A tryptophan on one helix marks this site on universal stress protein E, a gammaproteobacterial protein. Nearby lie several strands carrying greasy side chains and backbone groups available for hydrogen bonding.

Target: MAMYQNMLVVIDPNQDDQPALRRAVYLHQRIGGKIKAFLPIYDFSYEMTTLLSPDERTAMRQGVISQRTAWIREQAKYYLEAGVPIEIKVVWHNRPFEAIIQEVIAGSHDLVLKMAHQHDRLEAVIFTPTDWHLLRKCPSPVWMVKDQPWPEAAKPWSP

Starting binder: GFKVTVLKPRPNVSVEPREDYAIFDAPPDPDETEPAEYLVEDSEGNRWLVVVEPDGSFLVFPLRQ

Predicted structure:
Amino acid sequence: MAMYQNMLVVIDPNQDDQPALRRAVYLHQRIGGKIKAFLPIYDFSYEMTTLLSPDERTAMRQGVISQRTAWIREQAKYYLEAGVPIEIKVVWHNRPFEAIIQEVIAGSHDLVLKMAHQHDRLEAVIFTPTDWHLLRKCPSPVWMVKDQPWPEAAKPWSP
Amino acid sequence: GFKVTVLKPRPNVSVEPREDYAIFDAPPDPDETEPAEYLVEDSEGNRWLVVVEPDGSFLVFPLRQ
Repeated sequence: MAMYQNMLVVIDPNQDDQPALRRAVYLHQRIGGKIKAFLPIYDFSYEMTTLLSPDERTAMRQGVISQRTAWIREQAKYYLEAGVPIEIKVVWHNRPFEAIIQEVIAGSHDLVLKMAHQHDRLEAVIFTPTDWHLLRKCPSPVWMVKDQPWPEAAKPWSP
Repeated sequence: GFKVTVLKPRPNVSVEPREDYAIFDAPPDPDETEPAEYLVEDSEGNRWLVVVEPDGSFLVFPLRQ
């Protein structure tokens, strides 16, 4: 039974660079498998307005989903041109860790990759109480990927 | 509370178990080539293998029972 053939990459909505996606592509190049680039989003503007009809709220939500989907596609464009099998999925969900767990179960993902938080002064990766919410409930392994480049000695394909 | 057992140590990784979580402080180490490994167990008996890579990235594997 092949391992890590159905990867779920959690996209960081706050930056263009996606270290977790890069790490998943690195694995794909070595062991094969497919990648889902997953982004749960929630817009407080949608939740706070009472001026929109139900149809207008639905249209606004779909517009935001479409915009974020296109943005992820732009971040992944060279991987896609190279034939890397990346599916892009953006969902509207106010509890992002629950959305991730539900997607792992529904998609039978055997590995999750997510960018880890970094403490500025120490450049250390720290498990927060929020990270443990995901880790305790996620049925598959989670690779918490560092934002910064790997040290030269540990980087398997560094230029 | 959380219980942490060191399986493969690294000098620069510190672990602080708490009641509902465990804190790992794992700075990148350019001179290190081997990962650190820890067994983490919560008060309900759930267990995880935590593998800390030299760059500070880490893998968390849920263990059954």

All structures and binding outcomes here are computed, with none measured in an experiment. Each trial mutates the current lead and is compared with it. Residues numbered above 100 are the target's, as is Arg23; all others are the binder's.

Is the S14T+D25S version predicted to be a better binder? Both positions sit in strands: Ser14 has no lasting target contact, and Asp25 grazes Leu122, Ala124 and Val125.

Prediction: Yes, it is better and becomes the current lead. Thr14 stays clear of the target and Ser25 only brushes Ala124 and Val125, so the contacts leave the gain unexplained.

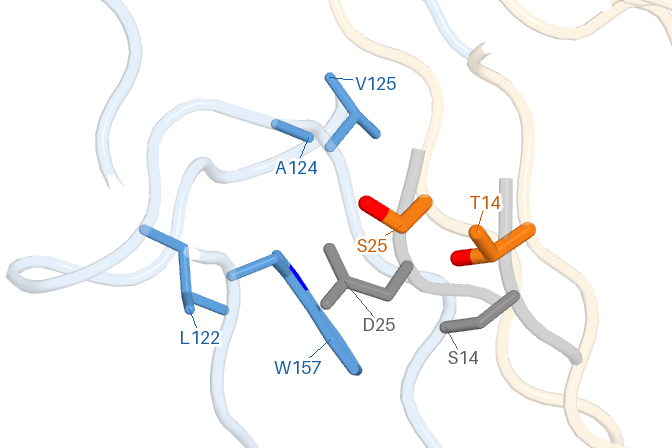
D25S and S14T near Leu122, Ala124, Val125 and Trp157, with old side chains gray, new ones orange and target residues blue. Throughout, dashed lines are the polar contacts of just the one model drawn; only those that persist from model to model count as bonds in the text.

If F2Y+S57V were made, would predicted binding suffer? Phe2, in the first strand, rests on Trp132 and Arg136; Ser57, in the sixth, lies against Val145.

Prediction: Yes, severely, and no reliable bound structure emerges. Adding a hydroxyl at position 2 or removing one at 57 could be responsible.

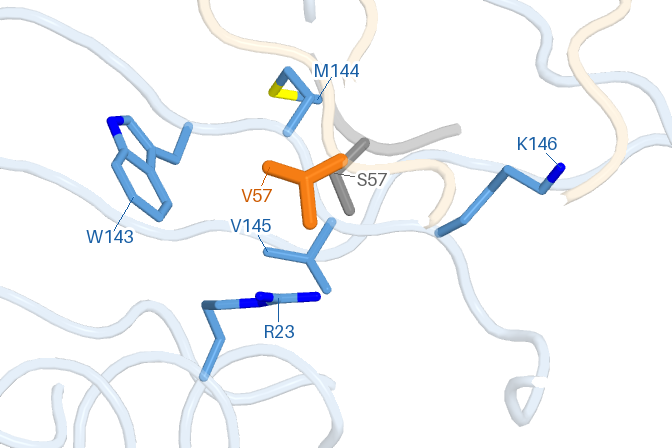
S57V with Arg23 and Trp143 through Lys146.

Does A26I+D42S reduce the binder's modelled hold? Loop residue Ala26 skims Ala124, Val125 and Lys146, while Asp42, in the fourth strand, forms a salt bridge with Arg136.

Prediction: No, the hold is about the same, and the lead stays. Ile26 makes only light contact and Ser42 loses the bridge, but Glu44 pairs with Arg136 instead, perhaps compensating.

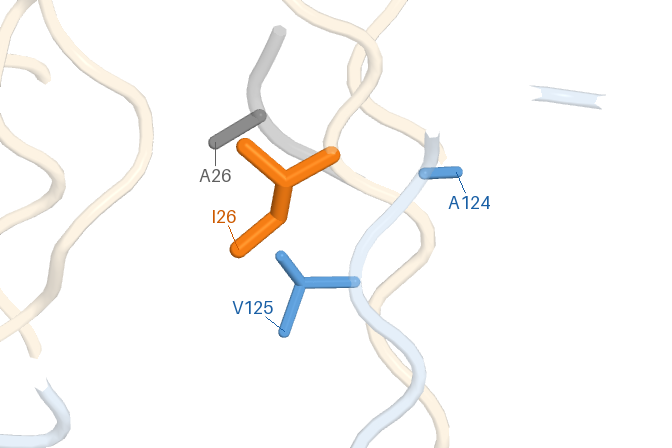
A26I beside Ala124 and Val125.

Is E16K+V50E expected to bind better than the current lead? Glu16 has no steady partner on the target, and Val50, in the fifth strand, just reaches Phe127.

Prediction: No, it is a poorer binder. Neither new residue engages the target, and contacts from Phe24 to Phe127, Val40 to Trp132 and Trp48 to Leu135 disappear. A charge at position 50 may disturb this greasy cluster.

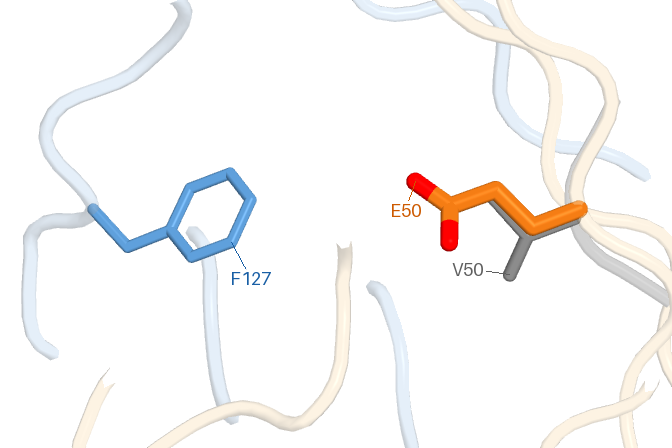
V50E near Phe127.

Would modelled binding suffer with F24I+F58Y? Phe24, in the third strand, leans on Phe127. Phe58, in the sixth, meets Val125, Phe127 and Met144, whose backbone it hydrogen-bonds.

Prediction: No, it improves, and both mutations are kept. Ile24 and Tyr58 retain those contacts except the one to Val125, which now bonds to the backbone of Ser25. Better strand pairing may outweigh the packing lost at Val40 and Trp48.

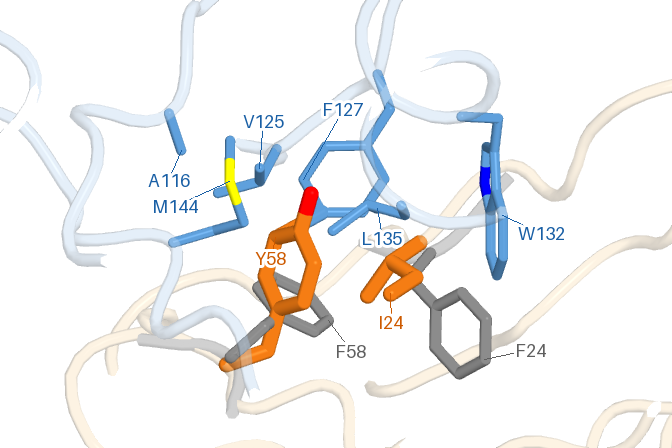
F58Y and F24I among Ala116, Val125, Phe127, Trp132, Leu135 and Met144.

Does I24E+P62F loosen the predicted hold? Ile24 sits against Phe127, and Pro62, in the sixth strand, against Ser140.

Prediction: Yes, greatly. The binder shifts, Glu24 bonds to the Ala124 backbone, and Phe62 merely grazes Cys138. Phe127 loses both Ile24 and Tyr58 as partners, suggesting that a charge suits this nonpolar patch poorly, though the proline's removal may also matter.

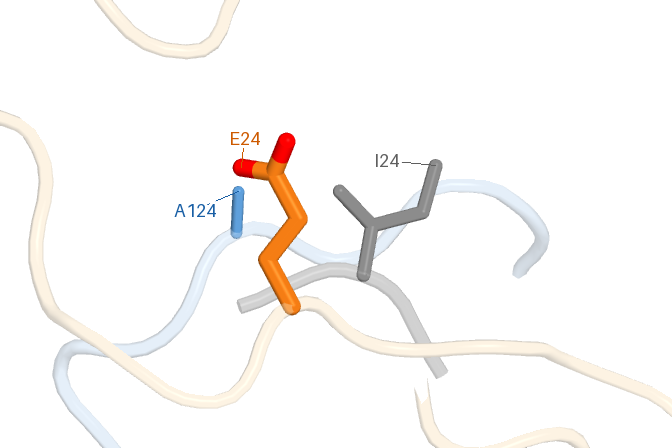
I24E near Ala124, with the old binder laid onto the new pose.

Does A26G+P28F make a better binder in the prediction? These loop residues touch lightly: Ala26 at Ala124, Val125 and Lys146, and Pro28 at Glu123, Lys146 and Gln148.

Prediction: No, the two are on par, so the lead stands. In a shifted pose, Gly26 bonds to the Leu122 backbone and Phe28 covers Leu122 and Glu123. Tyr21 leaves Pro129 and Trp132, so gains and losses may cancel.

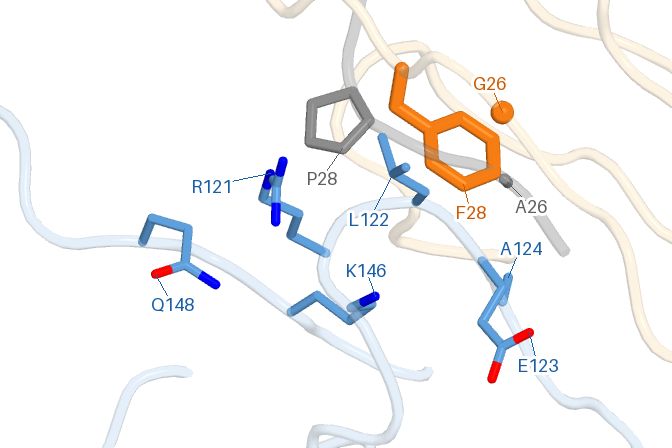
P28F and A26G with Arg121 through Ala124, Lys146 and Gln148.

If F2D+L59I were made, would computed binding suffer? Phe2 contacts Trp132 and Arg136, and Leu59, in the sixth strand, rests on Trp143.

Prediction: Yes, it would. Asp2 forms a salt bridge with Arg136 but gives up Trp132, while Ile59 still meets Trp143. Hydrogen bonds from Ser25 to Val125 and Ser57 to Arg23 vanish. The new charge pair apparently cannot cover these losses.

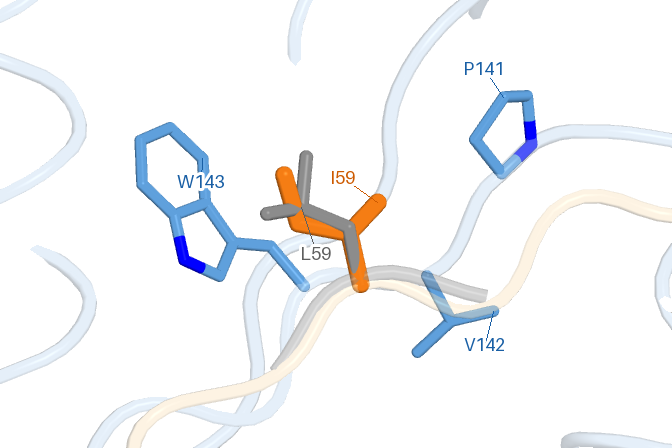
L59I beside Pro141, Val142 and Trp143.

Does D42T+L59N reduce the expected hold? Asp42 pairs with Arg136, and Leu59 lies against Trp143.

Prediction: Yes, sharply, leaving no trustworthy pose. Since an earlier variant did without Asp42, a polar asparagine facing the Trp143 ring is the likelier cause.

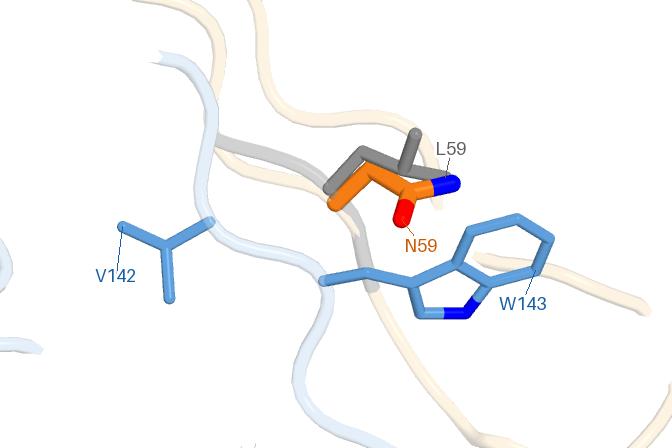
L59N next to Val142 and Trp143.

Is the L59I+P62I version predicted to bind better? Leu59 meets Trp143, and Pro62 meets Ser140.

Prediction: No, it is much poorer. Ile59 keeps Trp143, but Ile62 trades Ser140 for slight contact with Arg136 and Cys138, and Tyr21 leaves Trp132. Proline's compact, rigid ring may suit this spot, although neither mutation is tested alone.

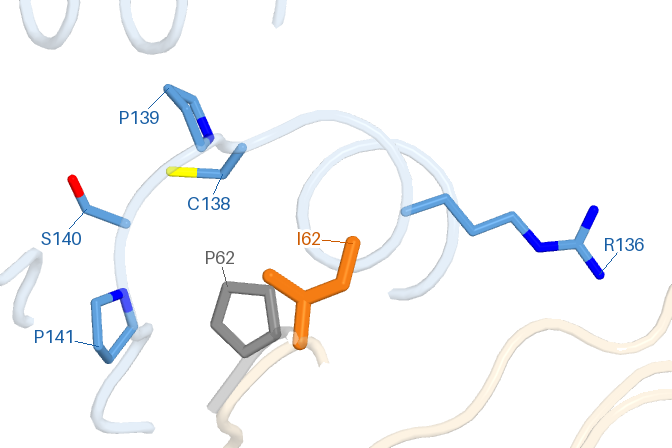
P62I with Arg136 and Cys138 through Pro141.

Would Y21V+A22L make predicted binding suffer? In the third strand, Tyr21 touches Pro129 and Trp132, while Ala22 nestles against Trp132 and hydrogen-bonds to it through its own backbone.

Prediction: Yes, binding suffers. Val21 reaches Phe127 and Pro129 but not Trp132. Leu22 contacts Phe127 and Trp132 and bonds to the Phe127 backbone, while the Ser25 bond to Val125 breaks. Losing the broad tyrosine ring may be the cost.

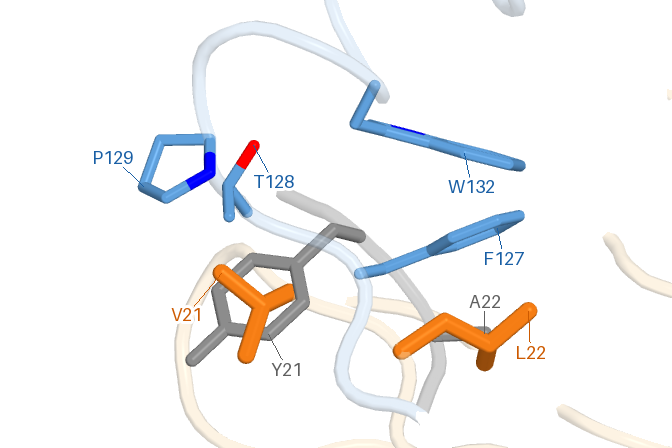
Y21V and A22L with Phe127, Thr128, Pro129 and Trp132.

Does D42Y+L59F weaken the modelled hold? Asp42 bridges to Arg136, and Leu59 sits on Trp143.

Prediction: Yes, by a wide margin. Tyr42 meets Trp132 and Phe59 adds Leu111, but the salt bridge goes and the binder shifts, taking Tyr21 off Pro129 and Trp132. The two rings may be too bulky for the previous fit.

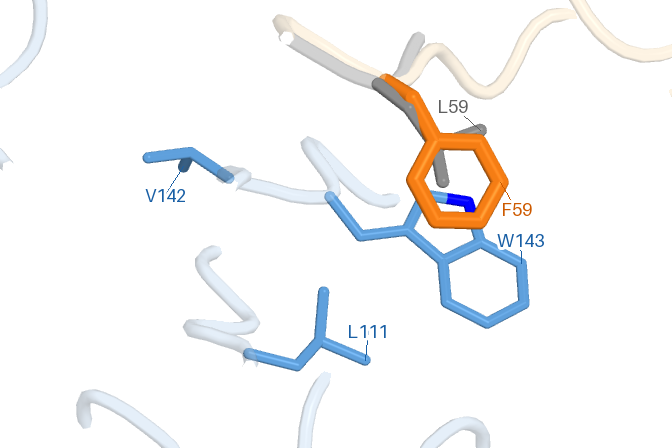
L59F among Leu111, Val142 and Trp143.

Is A22L+Y58A expected to be the better binder? Ala22 lies against Trp132 and hydrogen-bonds to it; Tyr58 contacts Phe127 and Met144 and bonds to the Met144 backbone.

Prediction: Yes, and it becomes the current lead. Leu22 bonds to the Phe127 backbone and touches Phe127 and Trp132, while Ala58 keeps Phe127 and its backbone bond. The pose shifts, bringing Tyr21 onto Ile126 and Thr128, and Asp20 onto Pro129. Leu22 also appeared in a poorer variant, so it may need Tyr21 or the room Ala58 leaves.

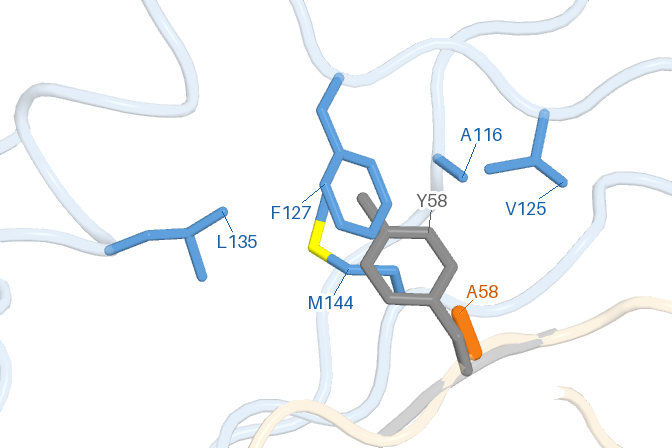
Y58A with Ala116, Val125, Phe127, Leu135 and Met144.

If A26F+A58L were made, would modelled binding suffer? Ala26 brushes Glu123 and Lys146; Ala58 touches Phe127 and bonds to the Met144 backbone.

Prediction: Yes, heavily. Phe26 bonds to the Glu123 backbone and meets Val125 and Lys146, while Leu58 adds packing against Val125 and Met144. These extra contacts do not explain the drop; crowding around Val125 in this pose is one possibility.

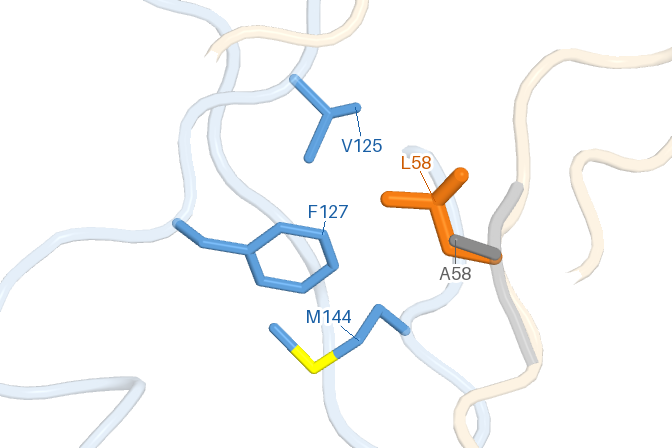
A58L beside Val125, Phe127 and Met144.

Does I23W+A26V reduce the predicted hold? Ile23, in the third strand, only skims Ala124 and Val125, as Ala26 does Glu123 and Lys146.

Prediction: No, the hold becomes firmer, and both mutations carry forward. Trp23 spreads across His119, Leu122, Ala124 and Ile126, while Val26 keeps the same light contacts. The large ring probably helps by covering a mostly nonpolar surface.

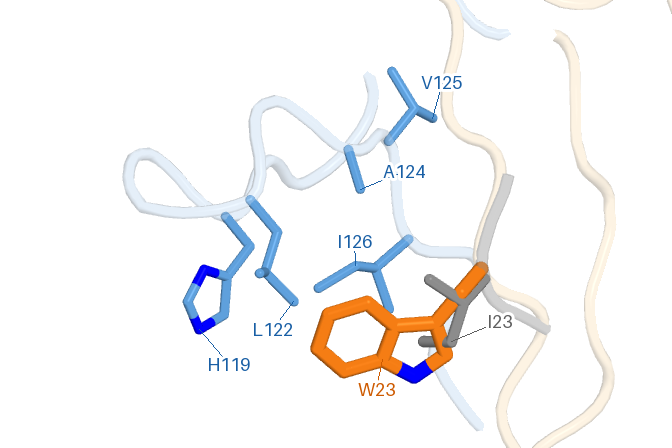
I23W with His119, Leu122, Ala124, Val125 and Ile126.

Is V26E+S57E predicted to bind better than the current lead? Val26 grazes Glu123 and Lys146. Ser57 lies against Val145 and hydrogen-bonds to Arg23 and the Lys146 backbone.

Prediction: No, it is far poorer. Glu57 gains a salt bridge with Arg23 and a hydrogen bond to Trp143, but Glu26 sits close to Glu123, and Ile24 loses its packing against Val125. Repulsion between the like charges is a plausible cause.

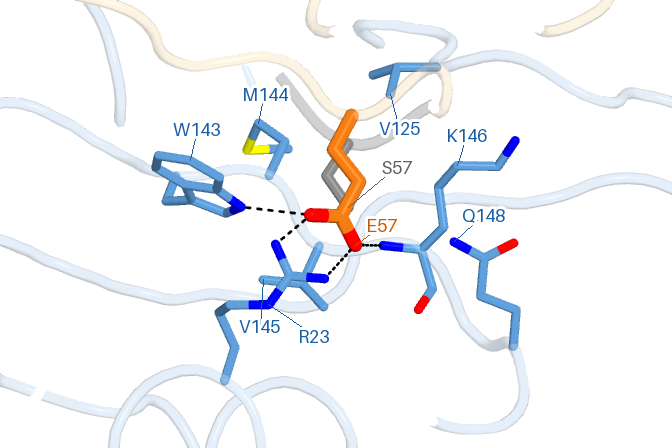
S57E with Arg23, Val125, Trp143 through Lys146, and Gln148.

Would computed binding suffer with I24F+V60G? Ile24 contacts Val125 and Phe127 and bonds to the Val125 backbone. Val60, in the sixth strand, touches Phe127 and Leu135 and bonds to the Val142 backbone.

Prediction: Yes, drastically, with no dependable pose. Earlier leads carried Phe24, so suspicion falls on glycine, which removes a greasy side chain and may loosen the strand.

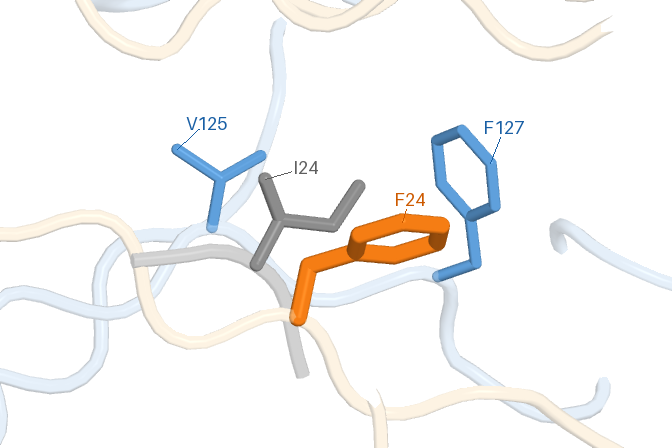
I24F beside Val125 and Phe127.

The best design overall is the lead from the I23W+A26V trial, carrying S14T+A22L+I23W+F24I+D25S+A26V+F58A. It is predicted to bind far better than the starting binder, and its interface is modelled with confidence.

Final binder: GFKVTVLKPRPNVTVEPREDYLWISVPPDPDETEPAEYLVEDSEGNRWLVVVEPDGSALVFPLRQ

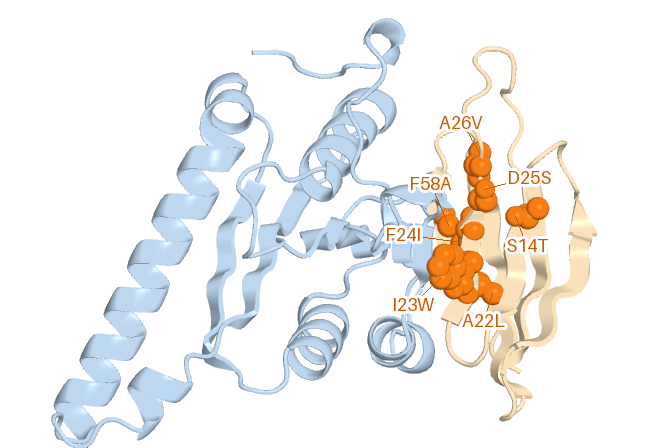
The final complex, with the target pale blue, the binder pale orange and side chains that differ from the start as orange spheres.

The predictions favor a binder that pairs backbones with two target strands: Leu22 and Ile24 with Phe127 and Val125, and Ala58 and Val60 with Met144 and Val142. All four offer nonpolar side chains to Phe127, with a small one at 58 suiting the final pose. Aromatic rings cover the flanks: Trp23 around Leu122 and Ile126, Tyr21 at Pro129, Phe2 and Trp48 at Trp132, and Phe61 at Pro141. Acidic Asp42 and Asp55 pair with Arg136 and Arg23.

They also favor keeping Ser57, Leu59 and Pro62, since every variant replacing one fares worse, though always alongside a second mutation. The changes to avoid appear to be charges near Phe127, an acid beside Glu123, glycine at 60, and added bulk at 26 and 58 together.